# Substitutions in a minibinder against the metal binding domain of Ada

The target was the metal binding domain of bacterial Ada.

Target sequence: MENKSNSKLIWKLVGLNGKIYLSEIPGTIGGNKLTRIYGMLDCQVAVRAIERGGYVNNRIFFLDEKTAIAAGYRPCAACMPEQYAIWKQKS

Starting binder sequence: QNENEISAEEERMIRKLAEALEEALVAKGKKRKKLEKKALSMVKQFATKMKSKAALKFLLEVYESMPINPILRRQGTKIIRARLAQ

Here is the predicted structure of the unmutated complex.
Amino acid sequence: MENKSNSKLIWKLVGLNGKIYLSEIPGTIGGNKLTRIYGMLDCQVAVRAIERGGYVNNRIFFLDEKTAIAAGYRPCAACMPEQYAIWKQKS
Amino acid sequence: QNENEISAEEERMIRKLAEALEEALVAKGKKRKKLEKKALSMVKQFATKMKSKAALKFLLEVYESMPINPILRRQGTKIIRARLAQ
Repeated sequence: MENKSNSKLIWKLVGLNGKIYLSEIPGTIGGNKLTRIYGMLDCQVAVRAIERGGYVNNRIFFLDEKTAIAAGYRPCAACMPEQYAIWKQKS
Repeated sequence: QNENEISAEEERMIRKLAEALEEALVAKGKKRKKLEKKALSMVKQFATKMKSKAALKFLLEVYESMPINPILRRQGTKIIRARLAQ
């Protein structure tokens, strides 16, 4: 989008109900809406997948981990292994 | 099934494959190789069961994008693409 020269930076985030909203605050958690996985923004598995053309149409962002969990996403096994182990035991 | 519609069962298959691939990627050595081969076996099973081209396209996106062994990645990609061509 070419309109940033005259406007605030705006981020599309996914909320507690899974709906997209516009935020002046960037998200801290990334997600893939196809796989329902959330993780760190710098997750190496996610970064490598994005480089291969994955996530391009499915990359989403959450304000925080609580929001991702409420939206029904599970933690990434690679970058959040302790959270993944807890999730795995509950399922 | 429509191009943009996938069933709940097909969504579950896609999420199961993603989980299996992630577990493979965090494993090392012989265990990683076994888990990567298990993921390929899952691709074979799921691609056969999927009826929707949308589900097959999503399965391909998940499998092809993961940084697993390139030989196995190419094998599974070929299987999914053959189903898409039908």

All structures and outcomes below were predicted by computation, and none was checked by experiment.

## Binder helices 1 and 3

The first mutant carried V62I, in binder helix 3, and the prediction for target binding was unfavorable. V62 had only grazed target L34 and T35, whereas the larger isoleucine packed against both. The added contact did not explain the decline. The starting design remained the template, the best design so far and the basis for the next mutant.

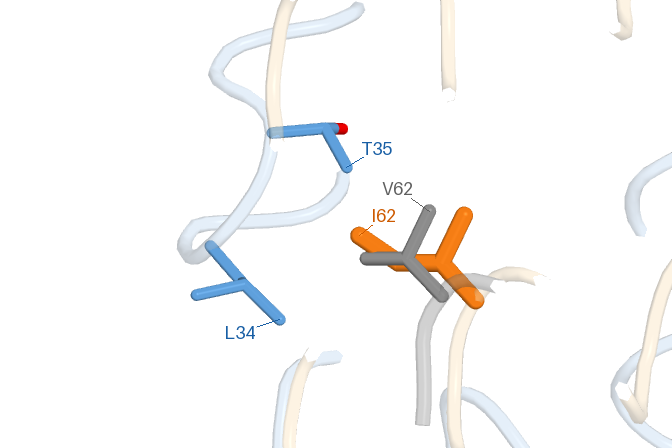
V62I beside target L34 and T35, with the old side chain in gray, the new one in orange and target residues in blue. The close-ups each come from a single predicted structure, whose polar contacts are dashed; some don't hold up in repeat predictions, and the text doesn't count them.

With E19R, F58L and E61R together, the binder was predicted to bind far less tightly, and no reliable bound arrangement emerged. In the template, binder E19 had a hydrogen bond to target Y84 and a salt bridge to target K88, F58 lay against target L34, and E61 hydrogen-bonded to target N58. Reversing two charges against a site rich in basic residues was a plausible cause, though the smaller side chain at position 58 may have contributed.

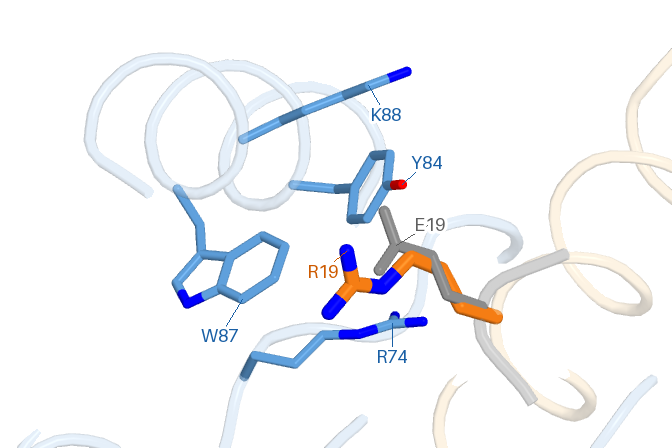
E19R with target R74, Y84, W87 and K88.

E22V, in helix 1, was expected to weaken binding greatly. Binder E22 had formed a salt bridge with target R74, rested against C76 and A77, and accepted a hydrogen bond from the A77 backbone. Valine could supply neither polar interaction, and the mutant could not be placed on the target with confidence. This suggested that the carboxylate at position 22 served as an anchor.

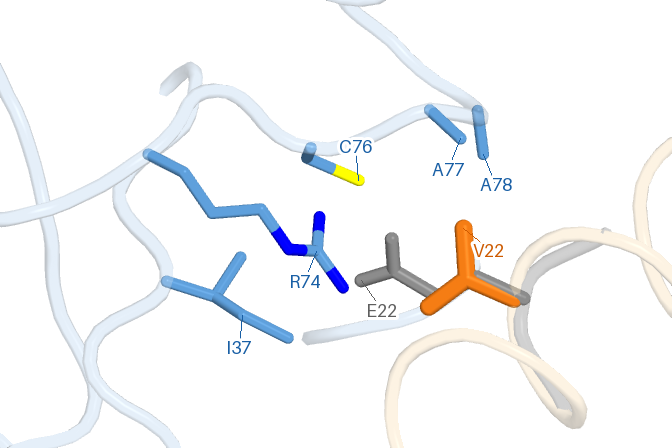
E22V laid onto the template's pose, with target I37, R74, C76, A77 and A78.

For E23I, the prediction was essentially no effect on binding. Binder E23 had a hydrogen bond and packing with target Y84 and a salt bridge with target K88, while isoleucine merely brushed Y84. Nearby, binder E19 gained packing against target R74, E22 lost its packing on target A77, and binder K16 came near the like-charged target K88. The polar contacts at position 23 thus appeared dispensable, but the substitution offered no gain and was not kept.

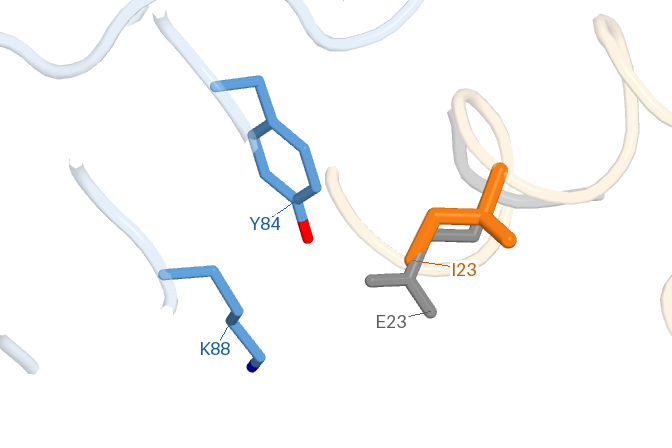
E23I next to target Y84 and K88.

Following E19Q and E23L, modelled binding was far weaker, with no dependable pose. The pair removed both acids that had formed salt bridges with target K88. Since a hydrophobic residue had been tolerated at position 23, suspicion fell on the lost charge at 19, or on losing both charges at once, although this mutant could not separate those possibilities.

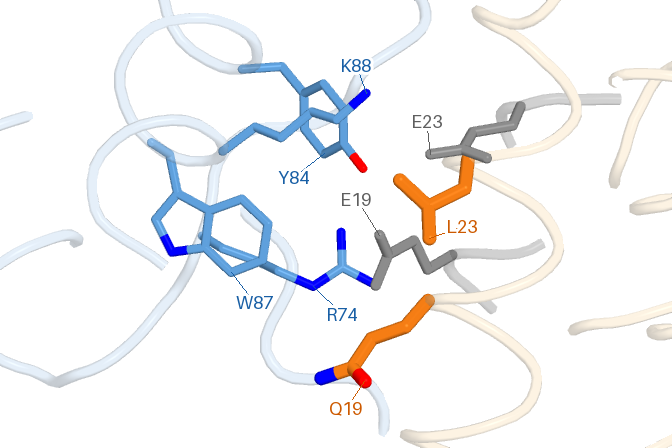
E19Q and E23L with target R74, Y84, W87 and K88.

F58Y with P67Y was expected to weaken binding severely. Binder F58 had packed against target L34, and P67, in the loop after helix 3, against target R48. The mutant gave no convincing complex. A hydroxyl may have been unwelcome at the hydrophobic contact, or the loop may have needed the compact, rigid proline.

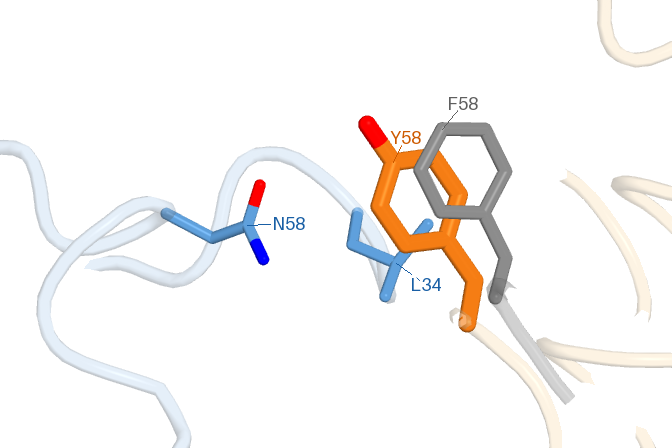
F58Y near target L34 and N58.

## Helix 1 and the surface around target R74

L25M was computed to be unfavorable for binding. Binder L25 had rested on target V45, whereas methionine found no consistent partner on the target. The branched leucine probably sat against this small hydrophobic patch more readily than a flexible, unbranched chain did. The starting design was still the template.

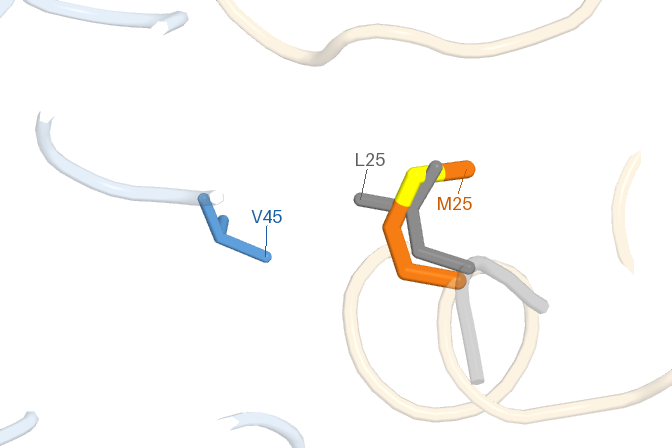
L25M beside target V45.

With E22L and E61T, the binder was predicted to hold the target far less tightly, and its position became uncertain. Leucine could not reproduce the bonds from binder E22 to target R74 and the A77 backbone, and threonine replaced the glutamate that had reached target N58. The result echoed E22V and fitted a need for an acid at position 22, although E61T might have shared the blame.

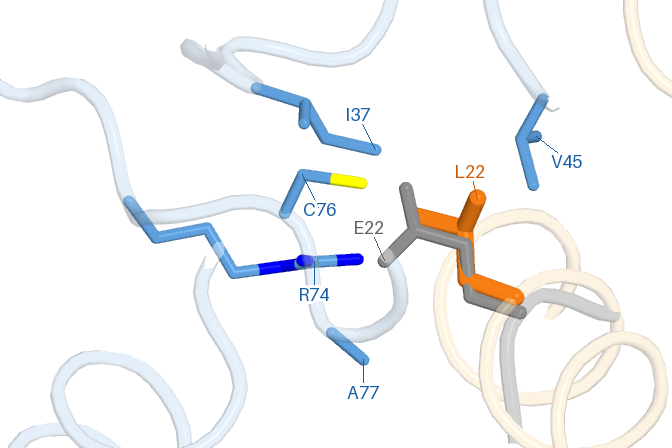
E22L laid onto the template's pose, with target I37, V45, R74, C76 and A77.

E19D was expected to improve binding, and this mutant became the template. Shortened by one methylene, the acid left target Y84 and K88 and formed a salt bridge with target R74, which binder E22 also engaged. Elsewhere, binder E11 gained packing on target L34, R15 gained a hydrogen bond to that residue's backbone, and V26 moved from target A78 to Y84. Binder E23 lost its hydrogen bond to target Y84, and L25 its packing on target V45. A second carboxylate on the arginine, with the accompanying adjustments along the helix, apparently outweighed those losses.

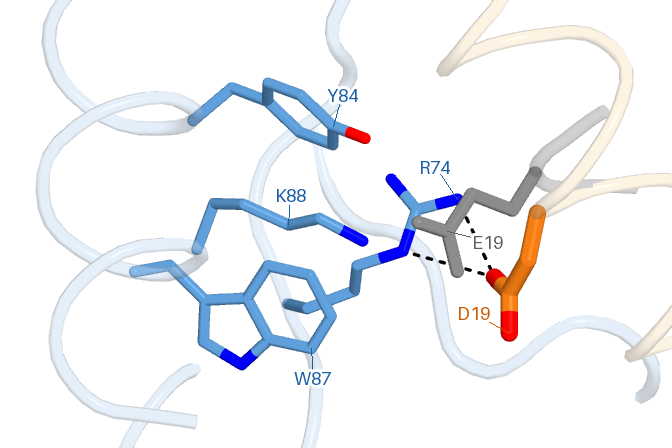
E19D among target R74, Y84, W87 and K88.

For D19Y, E22V and L25Y together, the predicted effect on binding was strongly unfavorable. Both acids paired with target R74 were removed, and a bulky ring replaced binder L25, which by then only skimmed target A78. No trustworthy pose remained. E22V had been very damaging alone in the starting design, so little could be concluded about either tyrosine.

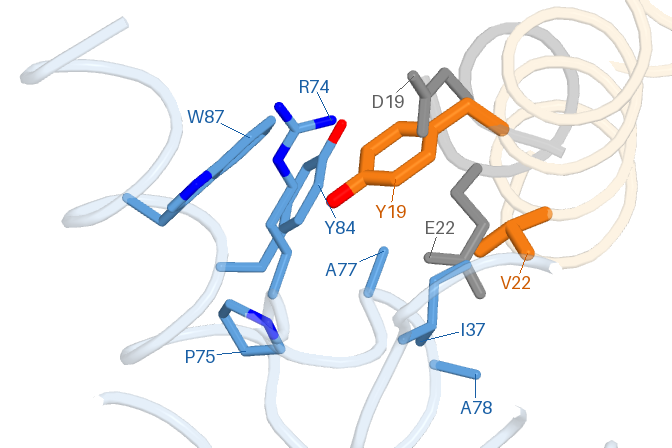
E22V and D19Y with target residues including I37, R74, A77, Y84 and W87.

## The flanks near target L34 and R52

After R15W, E61L and P67F, computed binding was much weaker, and the binder had no well-defined placement. Binder R15 had hydrogen-bonded to the backbone of target L34 and lain along T35 and R36, despite sharing the charge of R36. Binder E61 had packed on target Y55, and P67 had lightly touched target V45 and R48. Lost hydrogen bonding or poorly fitting hydrophobic bulk could have been responsible, but no single substitution was isolated.

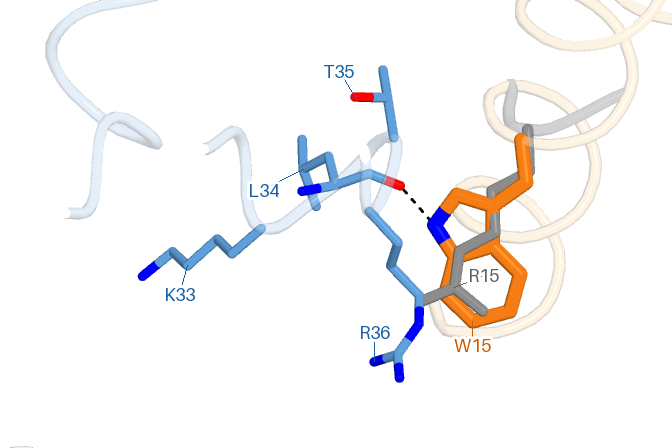
R15W alongside target K33, L34, T35 and R36.

I6F, in the loop before helix 1, was expected to weaken binding greatly. Both isoleucine and phenylalanine packed against target L34, so the contacts did not account for so large a change. The template kept I6.

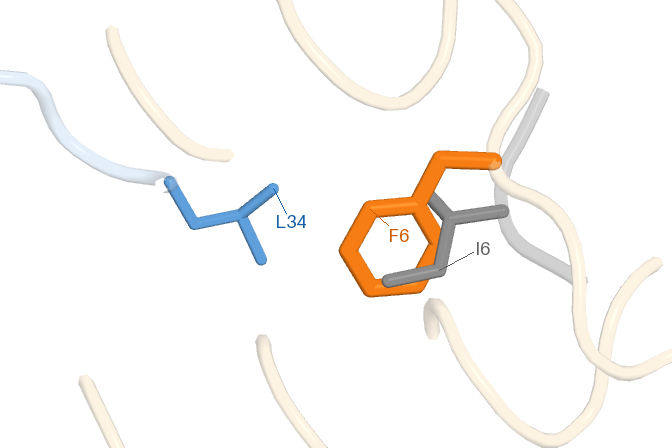
I6F beside target L34.

The combination of A18V, E61F and E64W was unfavorable for predicted binding. Binder A18 had packed on target T35, while valine made only glancing contact with T35, I37 and R74. Position 61 moved from target Y55 to R52, G53 and G54. Binder W64 still lay against target R52 and bonded to it through its own backbone, but the salt bridge made by E64 was gone. New contacts from binder F58 to target T35 and Y55, and from S65 to the target A49 backbone, did not compensate. The cost may have come from the missing charge pair or a poorer fit at position 18.

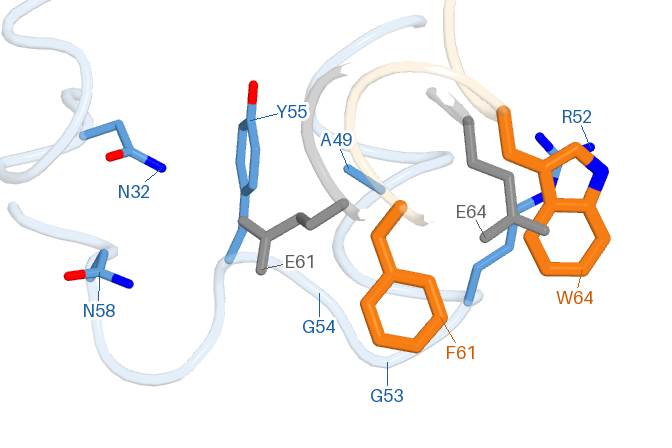
E61F and E64W with target residues including R52, G53, G54 and Y55.

With V26E and E64Y, the binder was predicted to bind far less tightly, and no credible docking was found. V26E put a charge where valine had packed against target Y84, and E64Y removed the acid paired with target R52. Either change might have disrupted the interface. The template still differed from the start only by E19D.

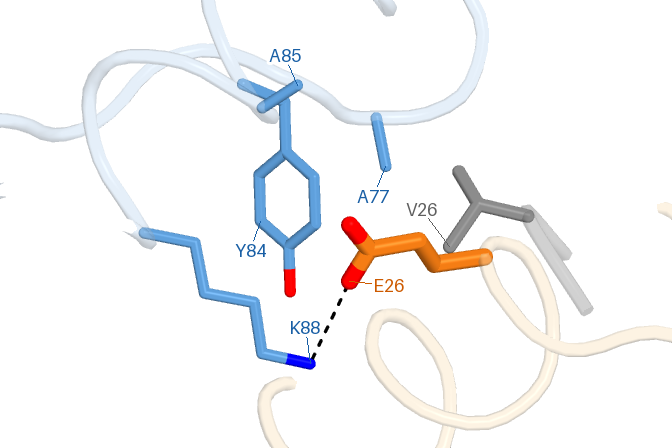
V26E near target A77, Y84, A85 and K88.

## The acidic face of helix 1 and the loop after helix 3

E22D with M66Q was expected to improve binding, and both were carried into the template. Aspartate kept the salt bridge to target R74 and the hydrogen bond to the A77 backbone, while its packing shifted from target C76 and A77 to R74, A77 and Y84. In the loop, binder M66 had packed on target V45, which glutamine scarcely reached. A snugger fit of the shorter acid was a reasonable interpretation, but neither substitution was tested alone.

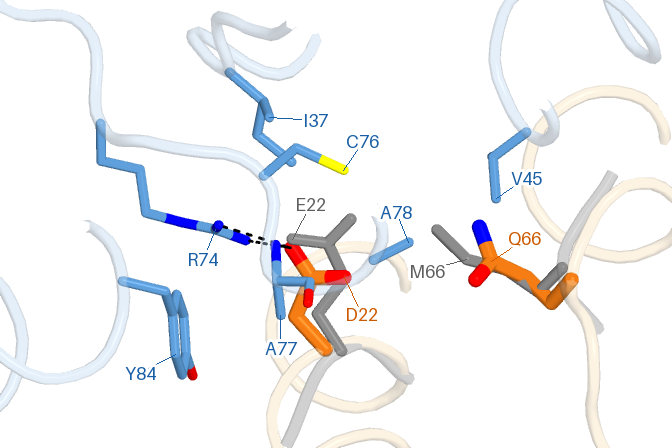
E22D and M66Q with target residues including V45, R74, C76, A77 and Y84.

For R15N, E61I and E64Y, the binding prediction was very unfavorable. Binder N15 lacked the arginine's hydrogen bond to the target L34 backbone and only brushed L34 and T35. Binder I61 kept the packing on target A49 and added G54, while Y64 replaced the salt bridge to target R52 with a hydrogen bond. Binder F58 gained contact with target N32 and S65 bonded to the target A49 backbone, but D22 lost its bond to the target A77 backbone. The polar interactions given up probably mattered more than the contacts gained.

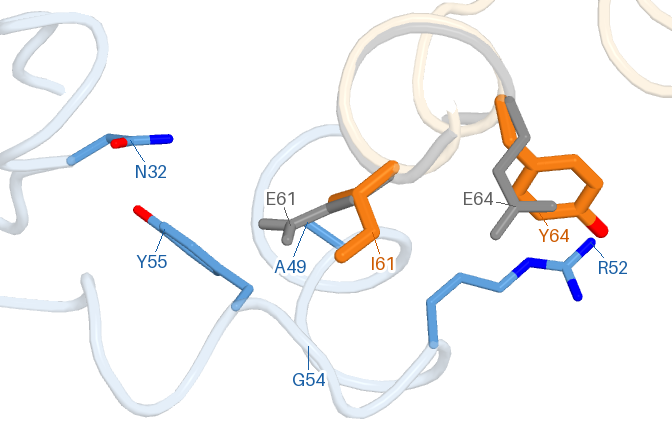
E61I and E64Y with target N32, A49, R52, G54 and Y55.

Following D19W, the binder was modelled as binding less tightly. Tryptophan packed against target I37, R74 and W87 and hydrogen-bonded to the T35 backbone, but gave up the salt bridge to R74. Complementary charge seemed to be worth more here than a broad aromatic contact, and the template retained D19.

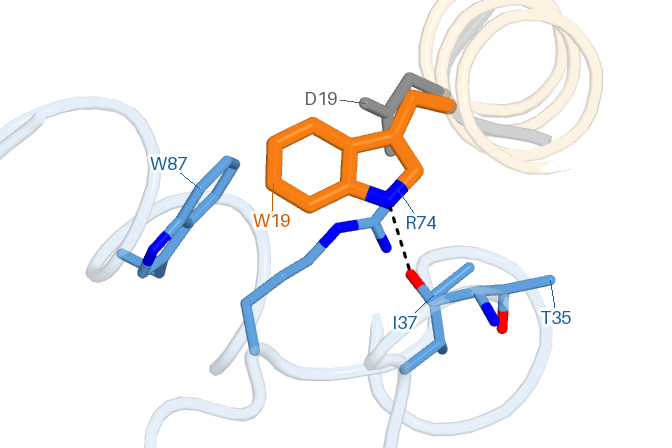
D19W among target T35, I37, R74 and W87.

E3P, E23D and S65P together were expected to improve binding, and all three were kept. Binder position 3 had no stable target contact before or after. Binder D23 preserved the salt bridge to target K88 and restored a hydrogen bond to Y84. Binder P65 kept the backbone hydrogen bond to target R48 and extended its packing from A49 to V45 and R48 as well. Binder V26 gained contact with target P81 and P67 with target V45, while F58 lost its packing on target N58. Proline may have stiffened the loop in a suitable shape, although the gain could not be assigned to any one substitution.

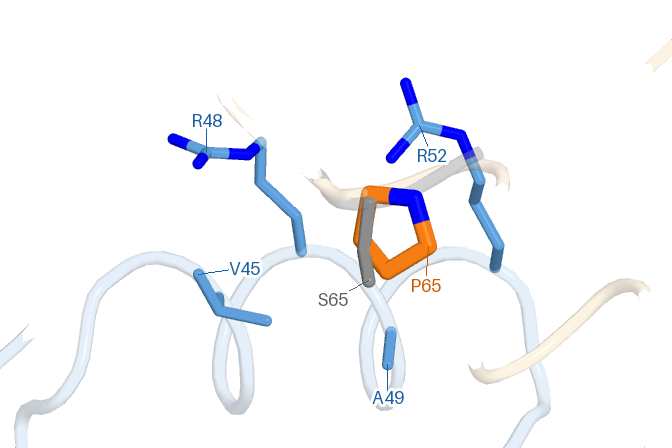
S65P with target V45, R48, A49 and R52.

## The whole interface

That mutant was the best design overall. It carried E3P, E19D, E22D, E23D, S65P and M66Q, had a confidently modelled interface, and was predicted to bind far better than the starting design.

Final binder sequence: QNPNEISAEEERMIRKLADALDDALVAKGKKRKKLEKKALSMVKQFATKMKSKAALKFLLEVYEPQPINPILRRQGTKIIRARLAQ

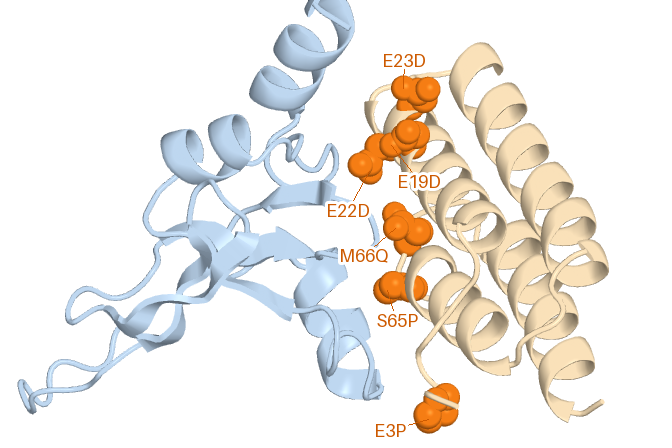
The final complex, with the target in pale blue, the binder in pale orange and the side chains that differ from the start as orange spheres.

Above all, the predictions favored short acidic side chains on helix 1. Binder D19 and D22 both paired with target R74, and D22 also bonded to the target A77 backbone. The advantage of aspartate over glutamate was isolated only at position 19, since at 22 and 23 it arrived with other substitutions. Binder D23 reached target Y84 and K88, though an acid there had appeared optional in the starting design.

Around those acids, the favored design kept hydrophobic side chains: I6 in the first loop, I14 and F58 against target L34, a small A18 against target T35, L25 against target A78, and V26 against target P81 and Y84. On one flank, binder R15 bonded to the target L34 backbone. On the other, binder E61 bonded to the target Y55 backbone, E64 paired with target R52, and prolines 65 and 67 lay against target V45. Support for most of these choices came from combined substitutions or from contacts alone, so it was less direct.

The predictions argued against removing the negative charge at binder position 19 or 22, and against the seemingly mild I6F, L25M and V62I. Every mutant that replaced R15, E61 or E64 fared worse, as did every mutant that introduced an aromatic residue, even when it gained contacts. Overall, they favored compact side chains that matched the target's charges and exposed backbone over added bulk.